The surface that the binder covers on this NAD(P)H-dependent oxidoreductase from Holdemanella is made of a β-strand, the helices beside it and several loops, one of them at the end of the chain. It mixes hydrophobic side chains with charged ones, several of them arginines.

The target sequence, which may be one domain of the enzyme, is: MKSLVYIDACMRKESRTRRIAEPIISKLSERYTITKFVLNELPLEIVKEDLIQQRLYGNYDPQSLLWAKKICDADRIVIAAPFWDMSYPAALKNFFELCSIGGLVLWM

The binder is a 64-residue miniprotein that starts as: SLSKWEPEGIPAVDSNGKRDYLKAIKRIREFFKEELGEELSEKQALKLIKEADNIFIYKKKPKN

All structures and outcomes here are computed, and none has been checked by experiment. Each variant is made from the running best and compared with it, and all changes are in the binder. The starting design has no reliably predicted position on the target, so its residues have no assignable contacts.

The first variant, A12V, enlarges a loop alanine. According to the prediction, the binder is no better or worse at holding the target. Its position stays uncertain, and the change is dropped.

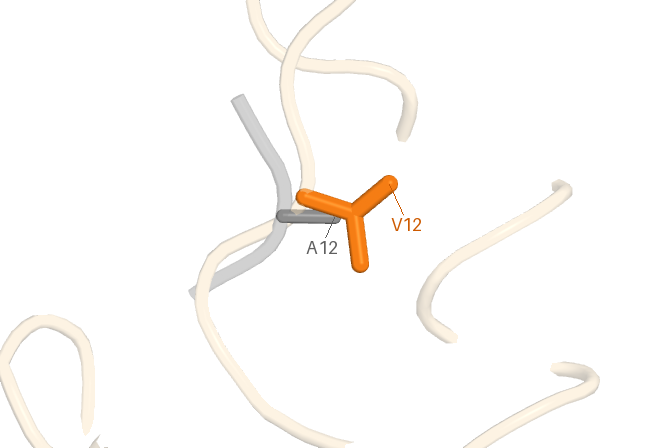
Close-up of A12V, with no target residue near enough to draw; in all close-ups the old side chain is gray, the new one orange and target residues blue. These views use one predicted model apiece and draw its polar contacts as dashes; the text goes by what most predictions agree on, which may be fewer bonds.

E34A/A52I removes a charge from the first helix and enlarges a loop alanine, neither with a known partner. The predicted grip stays about as it was. The added hydrophobic character produces no settled interface, and the starting design remains the running best.

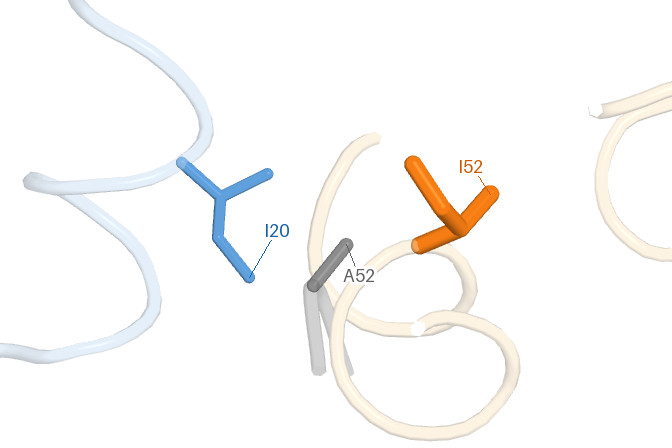
Close-up of A52I with the target's Ile20.

K4Q/K50Q neutralizes two lysines, one in the N-terminal loop and one in the second helix. Against the running best, the variant is computed to be equivalent. Shedding these positive charges leaves the binder unplaced, and both lysines stay.

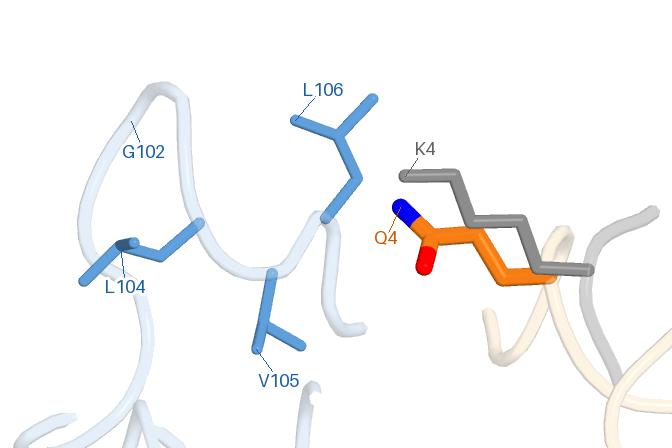
Close-up of K4Q with the target's Leu104, Val105 and Leu106.

W5Y/E38I exchanges the first strand's tryptophan for tyrosine and a loop glutamate for isoleucine. The prediction finds the binder about as good at holding the target as before. No dependable contacts emerge, and the pair is set aside.

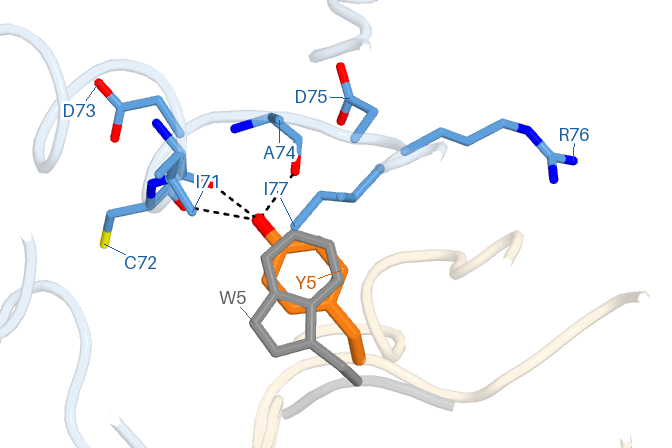
Close-up of W5Y with target residues Ile71 to Ile77.

S1A/I55K removes the hydroxyl of the first residue and puts a charge in place of an isoleucine in the second strand. The modelled grip loosens, and the variant is dropped. Lysine may be a poor substitute for a hydrophobic, β-branched strand residue, but with two changes and no settled complex this is conjecture.

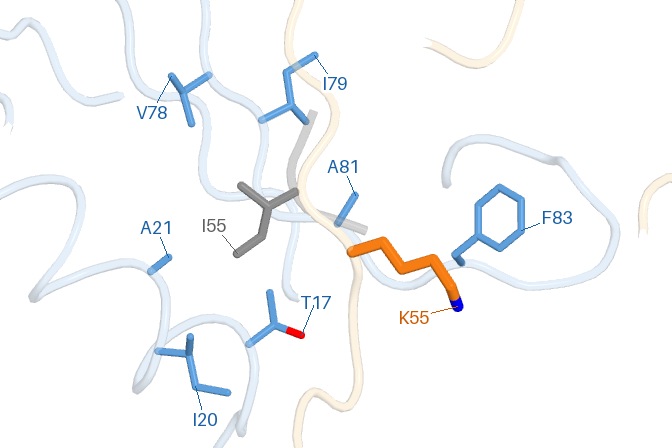
Close-up of I55K with target residues including Ile20, Ala21 and Val78.

W5Y/E51A/F56I/Y58F alters three aromatic residues across the two strands and removes a glutamate from the second helix. The computed result is level with the running best. The binder still finds no definite position, so this says little about what those sites tolerate, and nothing is kept.

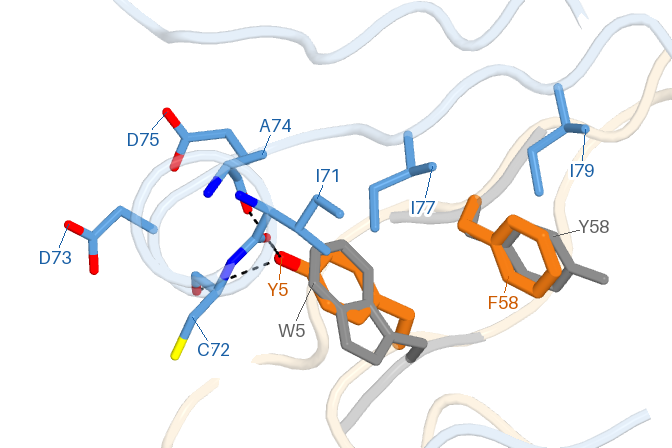
Close-up of W5Y and Y58F with target residues including Ile71, Ile77 and Ile79.

S1N swaps the N-terminal serine for a somewhat larger polar residue. According to the prediction, it neither helps nor hinders binding. The complex remains undefined, and the serine stays.

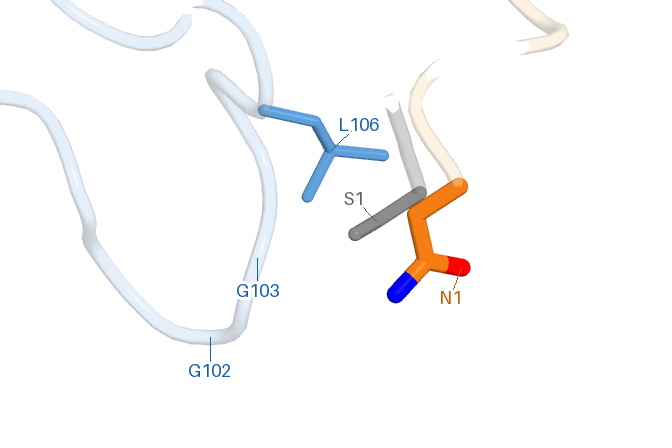
Close-up of S1N with the target's Gly102, Gly103 and Leu106.

The binder is next altered by F32L/E34Q/E51L/K59Y, with two changes in the first helix, one in the second helix and one in the second strand. Its predicted grip weakens, and the variant is discarded. Three charges and a phenylalanine go at once, and there are no reliable contacts to show which matters.

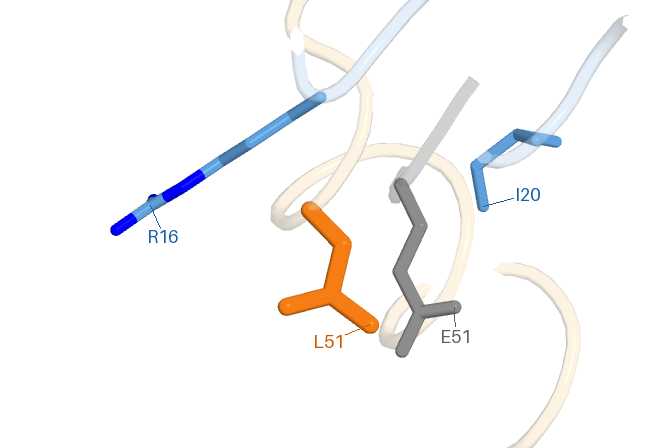
Close-up of E51L with the target's Arg16 and Ile20.

W5F/L36Q gives the first strand a smaller ring and makes a leucine of the first helix polar. The variant is predicted to match the running best. It too lacks a settled position and is not retained.

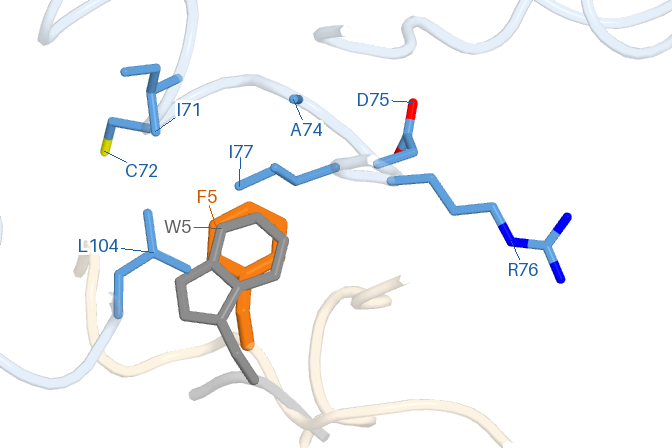
Close-up of W5F with target residues including Ala74, Arg76 and Ile77.

E8I replaces a first-strand glutamate that has no assignable partner. The prediction makes the binder better at holding the target, and this variant becomes the running best. The complex now takes a definite shape, with the binder's second strand paired along the target's strand. The new isoleucine only grazes the target's Arg76, too little to explain the gain. Isoleucine favors β-structure more than glutamate does, so it may act by steadying the binder's own sheet.

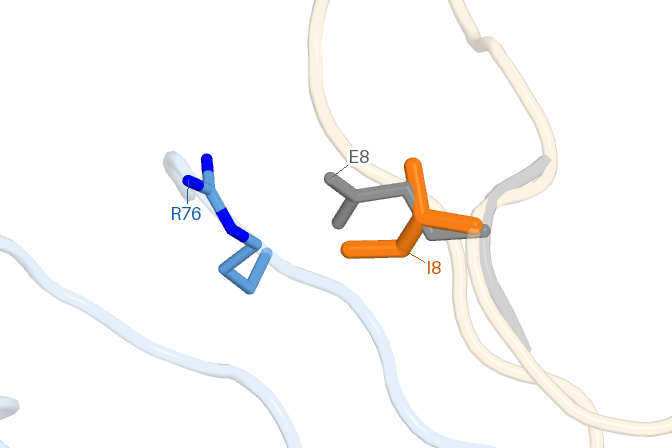
Close-up of E8I with the target's Arg76.

V13F/E34D enlarges a loop valine with no lasting target contact and shortens a first-helix glutamate that brushes the target's Arg31. The modelled grip tightens, and both changes are carried forward. The binder's Asp34 hydrogen-bonds to Arg31 through its backbone, while Phe13 makes no regular contact. Elsewhere, the binder's Asn54 loses its hydrogen bond and packing with the target's Phe83. A small shift in seating may favor the helix, though neither change can be credited alone.

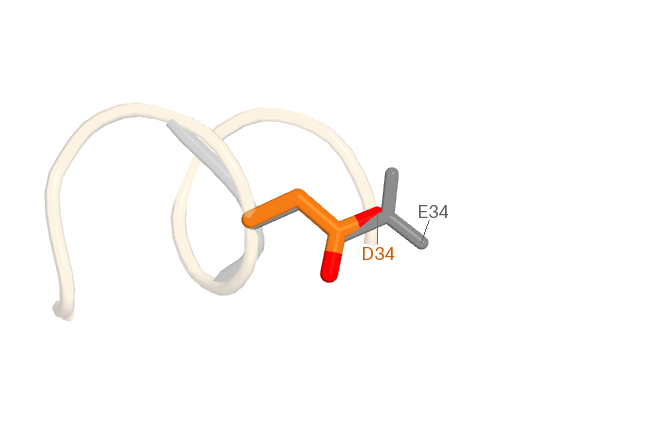
Close-up of E34D, with no target residue near enough to draw.

F56N/K59Q alters two second-strand residues. The binder's Phe56 shares a backbone hydrogen bond with the target's Ile79, and its Lys59 lies against the target's Arg76. Compared with the running best, the variant is computed to be far worse and is rejected. The binder no longer has a dependable position. Asparagine could make the same backbone bond but is a poor strand former, so the pairing may be destabilized; the loss of the lysine may also contribute.

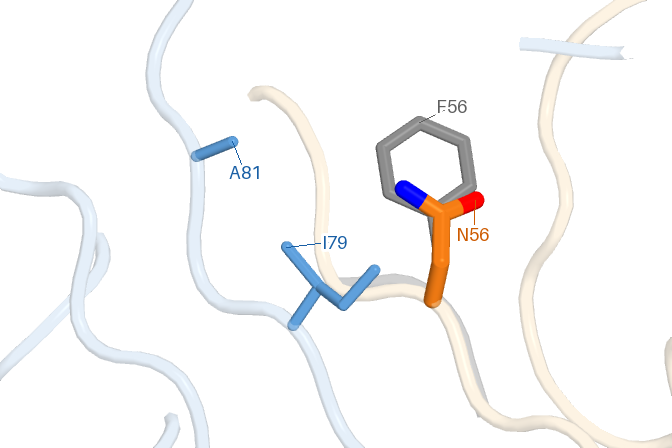
Close-up of F56N with the target's Ile79 and Ala81.

W5Y/P7E/S41T/L48I changes two first-strand residues, a loop serine and a second-helix leucine. The binder's Trp5 rests on the target's Ala74, Arg76 and Ile77, and its Leu48 just reaches the target's Ile20; Pro7 and Ser41 have no steady partners. According to the prediction, the binder holds the target better, and all four changes are kept.

The new Tyr5 still packs on the target's Ile77 and hydrogen-bonds to the backbone of Ile71 and Ala74, while the other three new residues make no lasting contact. The binder's Lys60 trades a hydrogen bond to the backbone of the target's Ala74 for packing on Asp75, and its Lys59 sits near the like charge of Arg76. A ring tipped with a hydroxyl plausibly suits a site offering both hydrophobic surface and exposed backbone. W5Y is never tested alone, however, and earlier variants containing it brought no gain, perhaps because the binder had yet to settle.

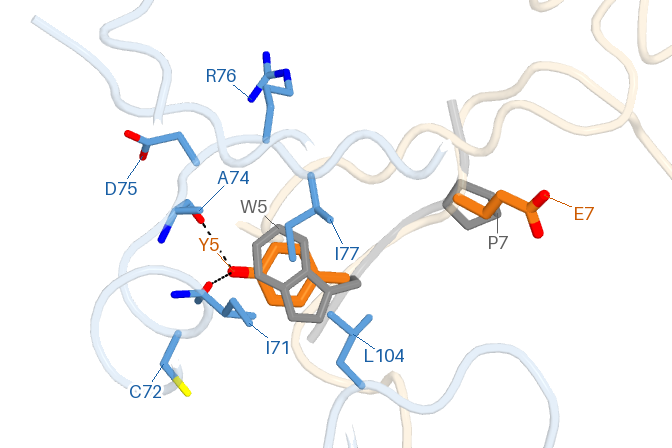
Close-up of W5Y and P7E with target residues including Ile71, Ala74 and Ile77.

I28A/E38V/K63E trims a first-helix isoleucine, makes a loop glutamate hydrophobic and reverses a charge near the C-terminus. Only the glutamate meets the target, lightly, at Lys27. The predicted grip is strengthened, giving a new running best. None of the new side chains touches the target consistently, so the contacts leave the gain unexplained.

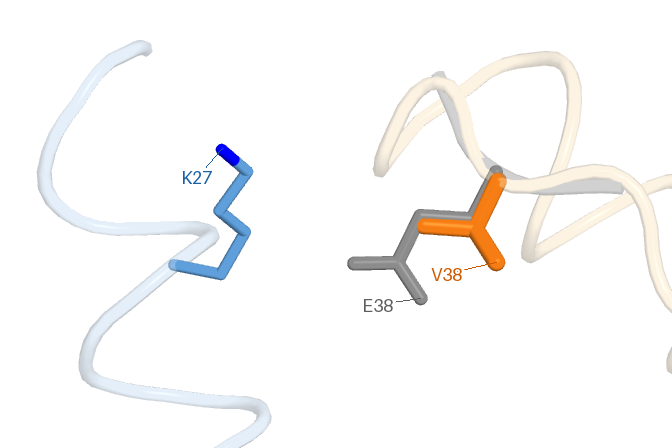
Close-up of E38V with the target's Lys27.

K4G/I49V removes a side chain from the N-terminal loop and shortens one in the second helix, neither in steady contact with the target. The variant is computed to outdo the running best and replaces it. The new residues make no lasting contacts themselves, but the binder's N-terminus now lies along the target's C-terminal loop. Its Ser1 and Ser3 form backbone hydrogen bonds with the target's Trp107 and Val105, and its Leu2 packs on Leu106. Glycine's flexibility may let the chain turn into this pairing, although I49V could play a part.

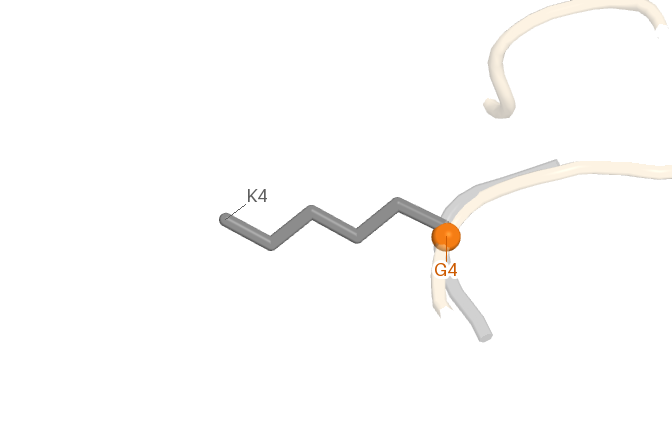
Close-up of K4G, with no target residue near enough to draw.

E35N/A52G/I55A changes three residues that meet the target. In the first helix, Glu35 forms a salt bridge with the target's Arg76, hydrogen-bonds to and packs on Tyr32, and bonds through its backbone to Arg31. The binder's loop residue Ala52 skims the target's Ile20, and Ile55 in the second strand packs on Ile20 and Ala21. The prediction makes the binder far worse at holding the target, and the variant is abandoned. No reliable complex remains. Asparagine lacks the charge and reach of glutamate, and alanine covers much less surface than isoleucine, so two anchors are probably weakened together.

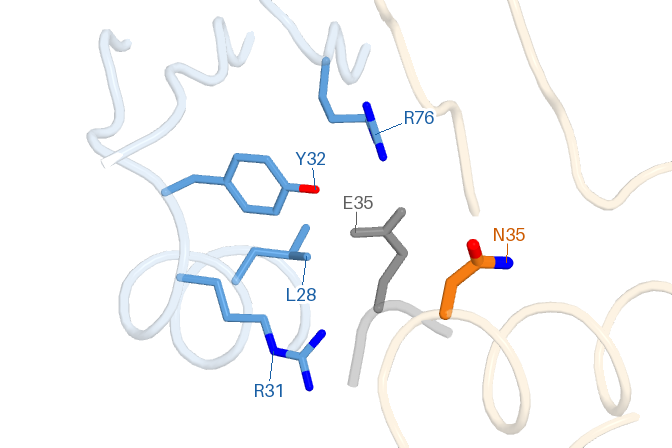
Close-up of E35N, laid onto the earlier design's pose, with the target's Leu28, Arg31, Tyr32 and Arg76.

P11E/E30K replaces a loop proline and reverses a charge in the first helix, both without regular target contacts. The modelled grip slackens, and the running best stands. Neither new residue engages the target, yet the N-terminal pairing slips by one residue: the binder's Ser1, Leu2 and Ser3 now meet the target's Met108, Trp107 and Leu106. This register may be less favorable, but the contacts do not show how the changes bring it about.

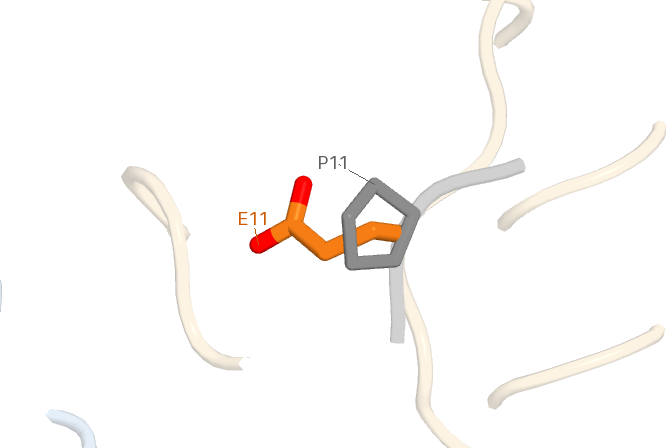
Close-up of P11E, with no target residue near enough to draw.

G4K/D20Q restores the N-terminal lysine and neutralizes a loop aspartate; neither old residue has a steady target partner. Against the running best, the variant is predicted to be far worse and is dropped. The new side chains also lack lasting contacts. The binder's Ser1 loses its bond to the target's Trp107, and its Leu2 leaves Ile77 and Phe96. New contacts from the binder's Phe13, Phe32 and Asp53, to the target's Phe83, Ile24 and Thr17 respectively, evidently do not compensate. This fits the idea that glycine at position 4 helps seat the N-terminus, though D20Q is not separated from it.

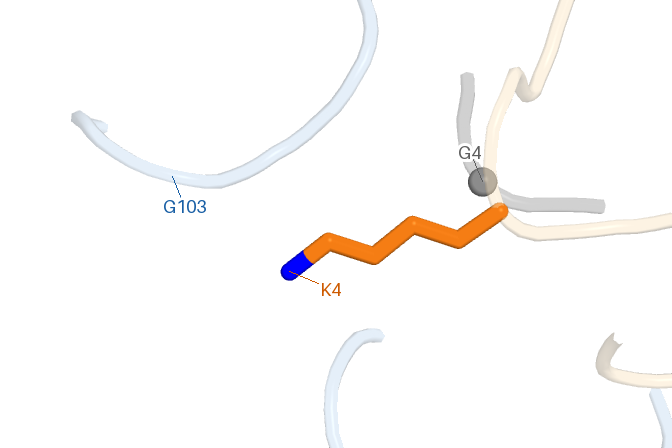
Close-up of G4K with the target's Gly103.

The best design overall carries K4G/W5Y/P7E/E8I/V13F/I28A/E34D/E38V/S41T/L48I/I49V/K63E. It is predicted to hold the target far better than the starting design, through a confidently modelled interface.

Its sequence is: SLSGYEEIGIPAFDSNGKRDYLKAIKRAREFFKDELGVELTEKQALKIVKEADNIFIYKKKPEN

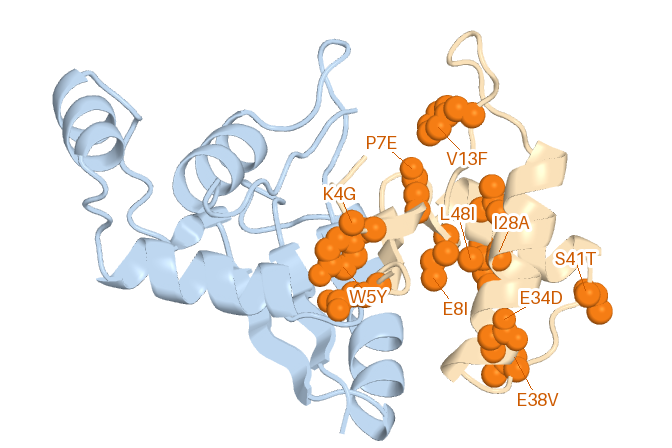
The whole final complex, with the target pale blue, the binder pale orange and side chains that differ from the start as orange spheres.

On this target, the predictions favor a binder that extends the β-sheet. Binder positions 54, 56, 58 and 60 pair backbone to backbone with the target's Ala81, Ile79, Ile77 and Asp75. This stretch appears to need good strand formers in its middle, with hydrophobic side chains: Ile55 for the target's Ile20 and Ala21, Ile57 for Val78, and Tyr58 for Ile77 and Ile79. In the binder's first strand, isoleucine is preferred to glutamate at position 8, the only gain traced to a single change.

Beside the sheet, the models favor a long acidic side chain at binder position 35, facing the target's Tyr32 and Arg76. The binder's hydrophobic Phe31 and Leu36 cover the target helix around Ile24, Lys27 and Leu28. At the N-terminus, the favored arrangement has tyrosine at position 5 bonding to target backbone, a flexible glycine at 4, and Leu2 packed among the target's Ile77, Phe96 and Leu106, with backbone pairing on either side of it.

The predictions argue against polar or very small residues at binder positions 55 and 56, loss of the acid at 35, and changes that unseat the N-terminus or shift its register, even from outside the interface. Each of these cautions rests on variants with several changes, so it is an inference about the individual positions.